# Tuning a minibinder against an epimerase/dehydratase

The target was an NAD-dependent epimerase/dehydratase family protein from Pseudomonadota.

Target sequence: MSLTVAITGATGFIGRRILQALLARGIAVRALTRRSVASLDAVTWVRGSLEDEASLARLVSGASAVIHCAGQVRGRSRVVFQRCNVEGTRRLVQAAKAAGCERFLLFSSLAARYPHLSWYAESKFDAEVAALQAAADMPISIFRPTAVYGPGDSELQPVLSALLRGWLPRLGHADARLSFLHVEDLVQATLRWLDVEAIHAVRYEINDGAKDGYGWKQLAAMGALIRGGPVRLIGVPTALLLQLSRLNLAWHRLAGGEPMLTPSKVNELIHPDWSSSNRLISKDLGWYPAIELEHALRERLF

Starting minibinder: SIEEMLEELLKALKNFSNKHGGKISSMSLFIAMVIAIPVARKKGDDEKIIKDMIEFVMEYIEEYSSH

Structure prediction before any mutation:
Amino acid sequence: MSLTVAITGATGFIGRRILQALLARGIAVRALTRRSVASLDAVTWVRGSLEDEASLARLVSGASAVIHCAGQVRGRSRVVFQRCNVEGTRRLVQAAKAAGCERFLLFSSLAARYPHLSWYAESKFDAEVAALQAAADMPISIFRPTAVYGPGDSELQPVLSALLRGWLPRLGHADARLSFLHVEDLVQATLRWLDVEAIHAVRYEINDGAKDGYGWKQLAAMGALIRGGPVRLIGVPTALLLQLSRLNLAWHRLAGGEPMLTPSKVNELIHPDWSSSNRLISKDLGWYPAIELEHALRERLF
Amino acid sequence: SIEEMLEELLKALKNFSNKHGGKISSMSLFIAMVIAIPVARKKGDDEKIIKDMIEFVMEYIEEYSSH
Repeated sequence: MSLTVAITGATGFIGRRILQALLARGIAVRALTRRSVASLDAVTWVRGSLEDEASLARLVSGASAVIHCAGQVRGRSRVVFQRCNVEGTRRLVQAAKAAGCERFLLFSSLAARYPHLSWYAESKFDAEVAALQAAADMPISIFRPTAVYGPGDSELQPVLSALLRGWLPRLGHADARLSFLHVEDLVQATLRWLDVEAIHAVRYEINDGAKDGYGWKQLAAMGALIRGGPVRLIGVPTALLLQLSRLNLAWHRLAGGEPMLTPSKVNELIHPDWSSSNRLISKDLGWYPAIELEHALRERLF
Repeated sequence: SIEEMLEELLKALKNFSNKHGGKISSMSLFIAMVIAIPVARKKGDDEKIIKDMIEFVMEYIEEYSSH
């Protein structure tokens, strides 16, 4: 009997990698898309959206497992995030439950640990709550990955490249703790989740194995060692970043579009402690990270 | 010269903002890197470092605009 997985967000950075890994294992995939795409033998593209209940029913029909990677990461208002991340997640979980799916994985974020920091963080936390309530007795798990990077990432790649070129902008407090996760390790955690018999309703924090995360000086020293030259650590004034974020938000409200950089996002960027623990995911899934940041930098795995 | 490079960067950033202002947000860390240039110059950092920073930002703008 073949396994069929329904996935959202399969065209995004993380979701694309998960789709590829599922296909490499011979798993049949049903993937949500807003546009027509060419059929592949093992992929059924379901045209629809998180707001279209009929399309969600078609997406999850006949699927044993659902992997929900789709989410809003940009927005000029709280409502933009809530509509997509909370209501969209609720609808998908309800569709999966009605279709008799055996397990559901919600991709959240470590940001959800501090829902008051930003509209994004609030929406991810509220989506977790909505998913757990809607799942009832359907097995469900929540992944809270740290900052995910790897080939095809546009957010962290410039900073990691600049580090190896000899400079690093420091945001927020000098004593901040940062965490990172290579996308391939996240894919492997997802595959382990599919393989384990027992599914737990747990919020799994996921990082690359750095116990207390990384400090700014530690990152600079790591880059200096790897590049064979000094790394200039340049403190970016928070007040200036906030002012630019206010201008950017005002511009988007006038011109349209959904910004990433807002005063809300700056609160996430300057928060002093993004350290996390793999203890629960290692215990429940038998998963351990294989790619620490230093290894990824040495081997250019980004 | 650095002054010439900064003039080119400012023109590129203005065009980038006009064309991609609505999508600058996908580049939150990029904006922080742009801000770091004048901060480093004000502190009297090494000229080679400042030139490398400007070149990197120019290269990133060019790469982003081509996609």

All structures and binding outcomes here were predicted by computer rather than measured.

## 1. K23G

The first mutation replaced binder K23, a loop residue with no consistent target contact. The K23G variant's predicted affinity rose above the starting design's, making it the baseline.

G23 only grazed target N248 and W251, but binder S26 gained a backbone hydrogen bond to target R74. Glycine's flexibility may have helped the loop settle.

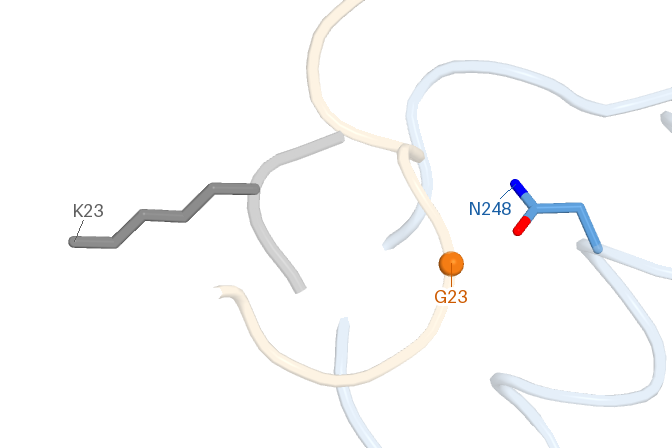
K23G near target N248, with the old binder overlaid on the new pose (old side chain gray, new residue orange, target blue). The close-ups each come from a single predicted structure, whose polar contacts are dashed; the text counts only contacts that most of the models share.

## 2. F56L/V57K

In binder helix 3, F56 lay against target P158, S161, A162, R165 and W167, while V57 brushed that same tryptophan. Computationally, the binder carrying F56L/V57K bound far less favorably than the baseline and was dropped.

No reliable pose emerged. Shrinking the aromatic contact or adding a charge next door could have been responsible.

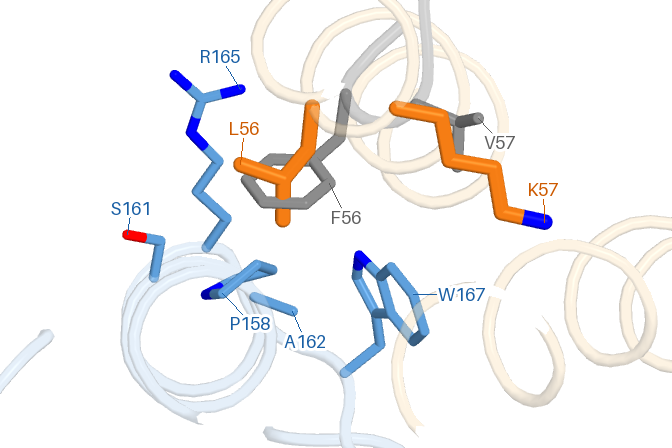
F56L/V57K with target P158, S161, A162, R165 and W167.

## 3. S25M/A40K

Binder loop residue S25 shared a backbone hydrogen bond with target M260, and A40, in binder helix 2, touched target I234. The predicted interface for S25M/A40K was worse than the baseline's, so neither mutation stayed.

This candidate could not be placed with confidence. Lysine may have suited the nonpolar isoleucine poorly, though neither change was tested alone.

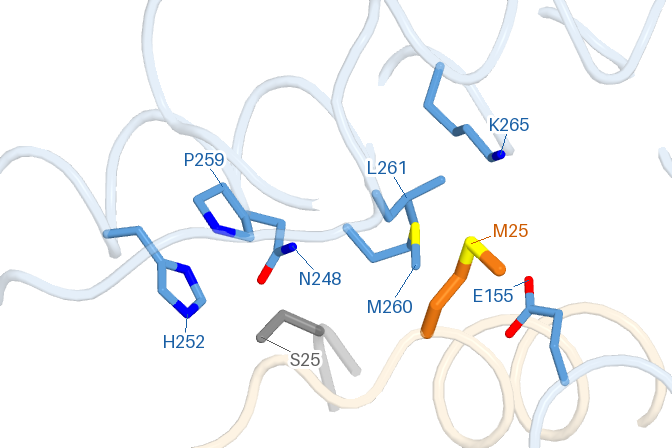
S25M overlaid on the earlier pose, with target E155, N248, H252, P259, M260, L261 and K265.

## 4. A40L/D45L

Binder A40 sat against target I234, while binder loop residue D45 formed a salt bridge with target R232. My read on the A40L/D45L prediction was a large loss in affinity, and the baseline stood.

The pose was uncertain. Leucine cannot form that salt bridge, and extra bulk at binder position 40 may have caused crowding, as it might have with lysine.

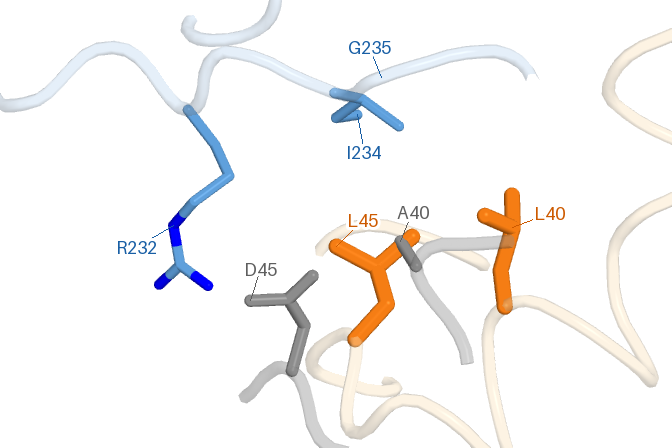
A40L/D45L with target R232, I234 and G235.

## 5. V39Q

V39, in binder helix 2, contacted target I234 and P237. Benchmarked against the baseline, V39Q ranked lower for predicted binding and was discarded.

Glutamine kept the proline contact but lost the isoleucine, and binder S26 lost its hydrogen bond to target R74. This hydrophobic patch probably preferred compact valine to a longer, polar side chain.

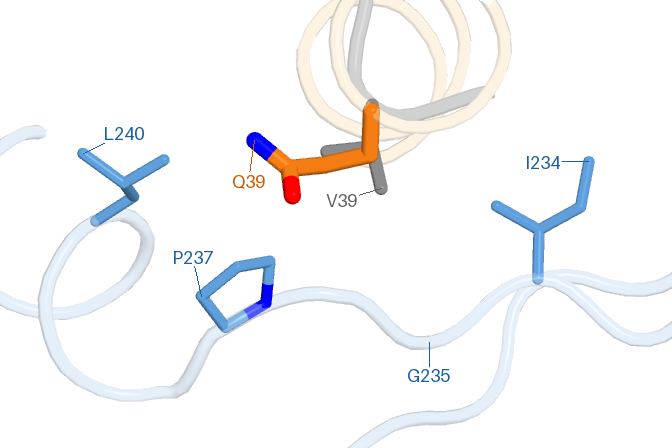
V39Q with target I234, G235, P237 and L240.

## 6. I31F/F56D

I31, in binder helix 2, touched target L261, while binder F56 covered the target patch spanning P158 to W167. The I31F/F56D variant's modelled affinity climbed above the baseline's, and both mutations were carried forward.

F31 reached target L244 as well as L261. D56 formed a salt bridge with target R165 and a hydrogen bond to target W167, and binder D52 took over from E59 as another partner for the arginine. Fuller hydrophobic packing, the new polar pairing or both could explain the gain.

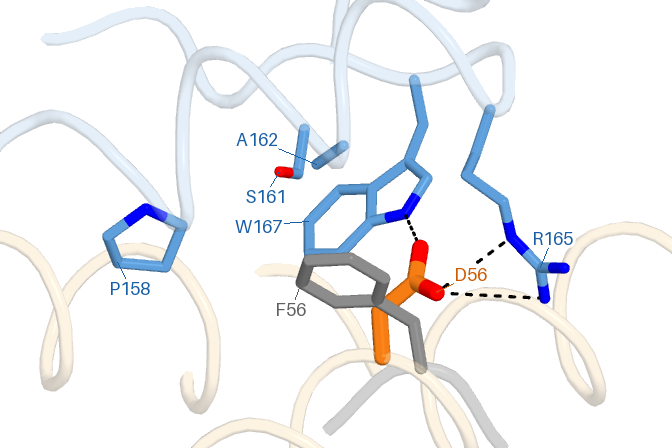
F56D with target P158, S161, A162, R165 and W167.

## 7. M27K

Binder loop residue M27 rested on target E155. Computationally, the M27K binder bound comparably to the baseline and was not adopted.

Lysine only skimmed target S154, E155 and M260. It formed no salt bridge with the glutamate, which may be why the opposite charge brought no benefit.

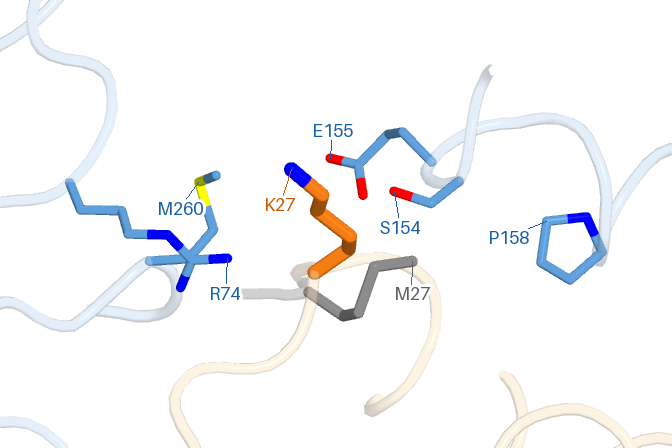
M27K with target R74, S154, E155, P158 and M260.

## 8. D56T/Y64V

Binder D56 engaged target R165 and W167, while Y64, further along binder helix 3, had no stable contact. The predicted interface for D56T/Y64V was about as good as the baseline's, and neither mutation was kept.

T56 retained the hydrogen bond to target W167 and touched target A162, while V64 found no lasting partner. Target R165 lost its salt bridges to binder positions 52 and 56 but regained one with binder E59, perhaps compensating.

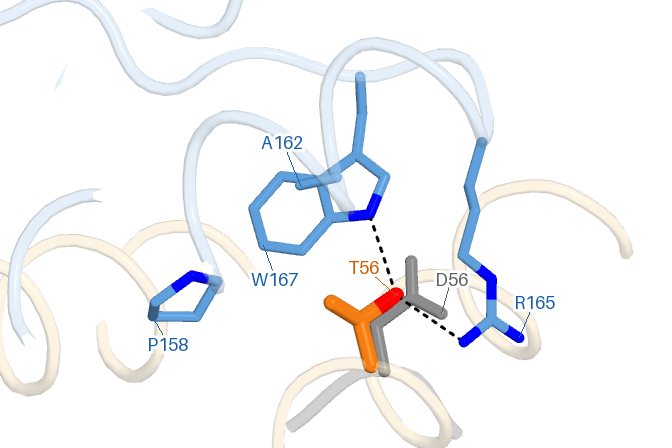
D56T with target P158, A162, R165 and W167.

## 9. A36G/D56N

A36, in binder helix 2, nestled against target W167 and I234, and binder D56 paired with target R165 and W167. I read the A36G/D56N prediction as a steep drop in affinity, leaving the baseline in place.

The binder shifted, and G36 had no persistent contact. N56 kept the hydrogen bond but lost the salt bridge. Since the threonine candidate tolerated that loss, glycine was the likelier cause: it removes a packing methyl group and tends to destabilize helices.

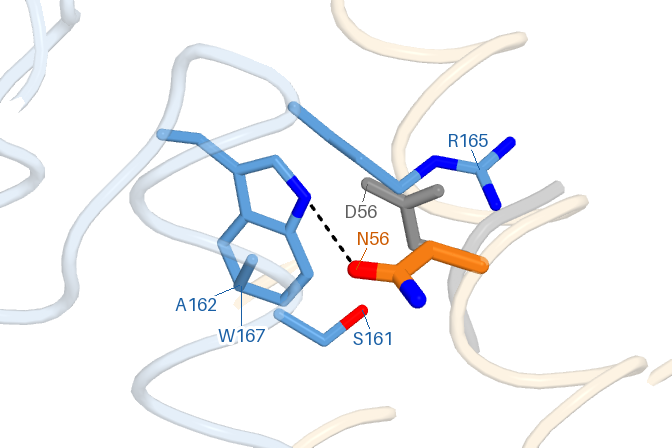
D56N with target S161, A162, R165 and W167.

## 10. S28I

Binder loop residue S28 hydrogen-bonded to target E155 through both backbone and side chain, and touched target L261 and K265. Set against the baseline, S28I ranked far lower for predicted binding and was rejected.

The pose moved, putting I28 against target P169, L171 and L241 and separating binder F31 from target L261. Serine's small size and hydroxyl group probably helped hold the binder in register.

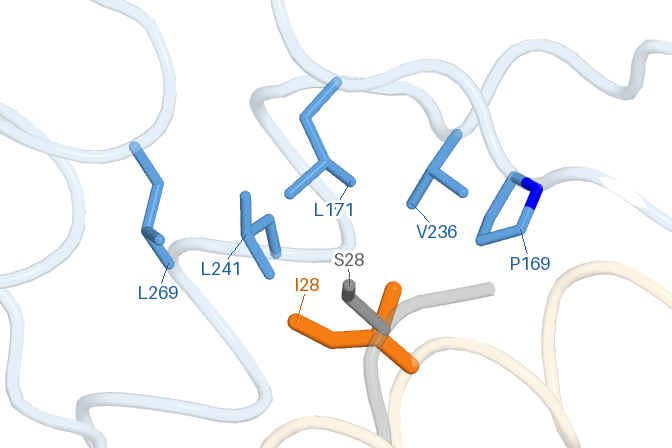
S28I with target P169, L171, V236, L241 and L269, with the old binder overlaid on the new pose.

## 11. Y60T

Y60, in binder helix 3, leaned on target P158. The Y60T variant's expected affinity rose above the baseline's, and it became the new baseline.

Threonine kept the proline contact, while binder S28 gained target M260 and binder I49 gained target W167. The smaller side chain may have allowed closer seating, though its own contacts did not explain the gain.

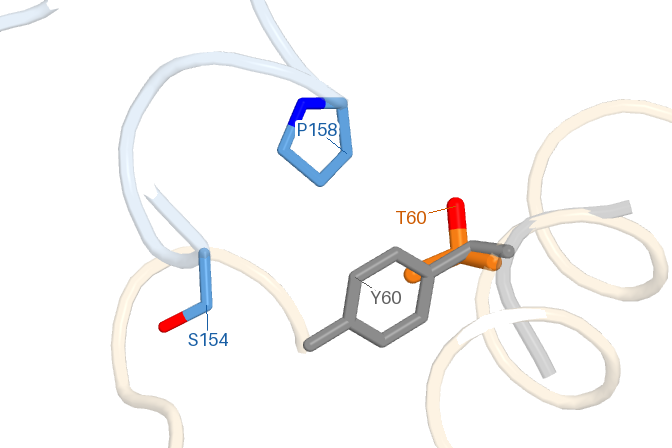
Y60T with target S154 and P158.

## 12. L29A

L29, in binder helix 2, fitted against target L156, V159 and L269, with a backbone hydrogen bond to target E155. In the computation, the L29A binder bound less favorably than the baseline and was set aside.

Alanine made only glancing contact with target E155 and V159, and binder S28 lost its side-chain hydrogen bond to that glutamate. A methyl group was probably too short to fill the hydrophobic site.

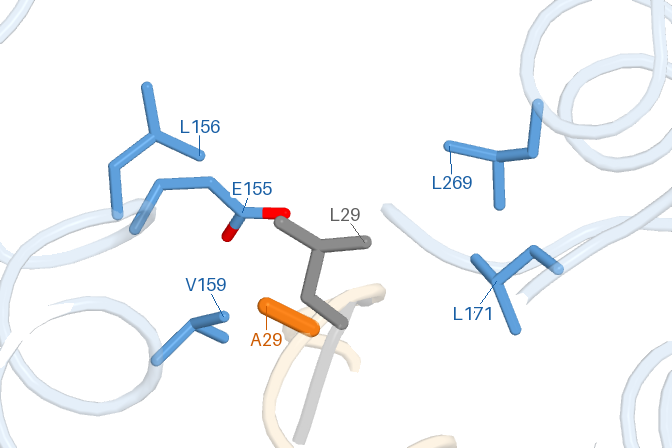
L29A with target E155, L156, V159, L171 and L269.

## 13. G22S

Binder loop residue G22 lightly brushed target W251. The modelled interface for G22S was roughly level with the baseline's, so glycine stayed.

Serine just reached target R74. Binder S25 gained a hydrogen bond to target H252 while binder I24 lost one to target N248, plausibly an even trade.

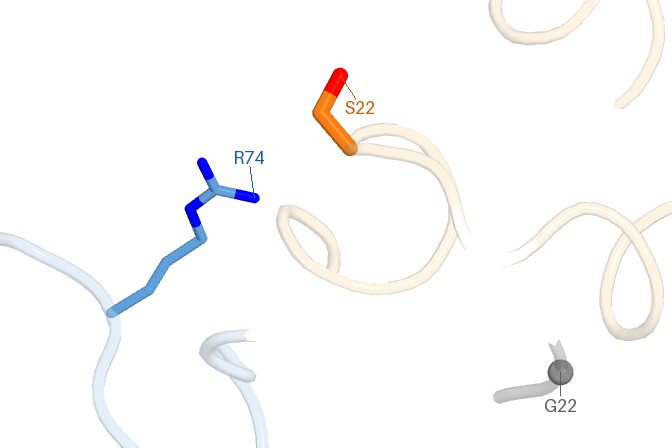
G22S near target R74, with the old binder overlaid on the new pose.

## 14. L29P/A32I

In binder helix 2, L29 engaged target E155, L156, V159 and L269, and A32 touched target L171. My read on L29P/A32I was a large predicted loss in affinity, and the pair was dropped.

P29 retained only target E155, without the hydrogen bond, while I32 touched target P169 and L171. Binder I24 and S25 lost their backbone hydrogen bonds to target N248 and M260, respectively. Proline lacks both leucine's reach and a backbone NH, making it a plausible cause, but the bulkier isoleucine may have contributed.

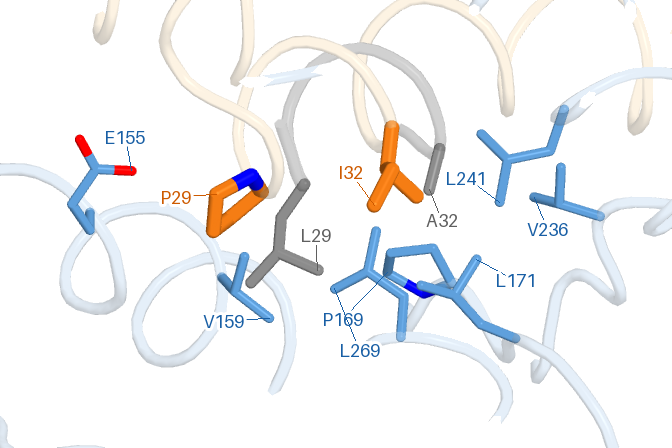
L29P/A32I with target E155, V159, P169, L171, V236, L241 and L269.

## What this target wants

The best design carried K23G/I31F/F56D/Y60T. Its interface was confidently modelled, and its predicted binding was far better than the starting design's.

Final sequence: SIEEMLEELLKALKNFSNKHGGGISSMSLFFAMVIAIPVARKKGDDEKIIKDMIEDVMETIEEYSSH

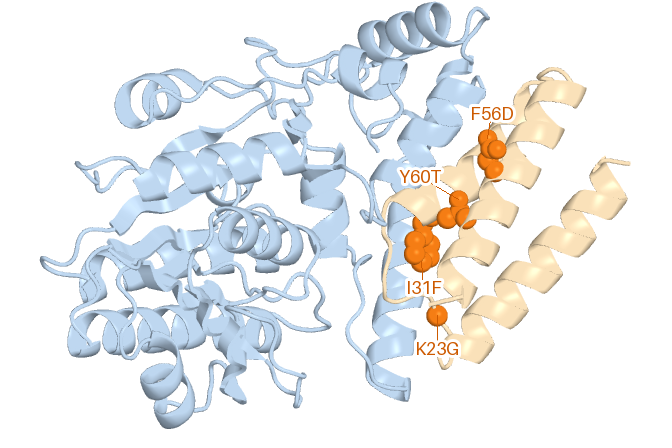
The final complex, with the target pale blue, the binder pale orange and side chains changed from the start as orange spheres.

The predictions favor a hydrophobic face on binder helix 2. That means leucine at 29 for target L156, V159 and L269, large nonpolar residues at 31 and 35 near target L244, and compact ones at 32, 36 and 39. Ahead of this helix, they favor glycine at 23, backbone hydrogen bonds from 24 and 25, and serine at 28 to pair with target E155.

On binder helix 3, they favor threonine over tyrosine at 60, nonpolar I49 and M53 against target W167, and acidic partners for target R165. Binder position 56 can hydrogen-bond to that tryptophan as aspartate or threonine, while binder D45 supplies a salt bridge to target R232.

On the binder, the predictions argue against isoleucine at 28, a shortened side chain at 29 and glutamine at 39. Glycine at 36, bulk at 40 and removing the acid at 45 also look risky, although each was tested only alongside another mutation.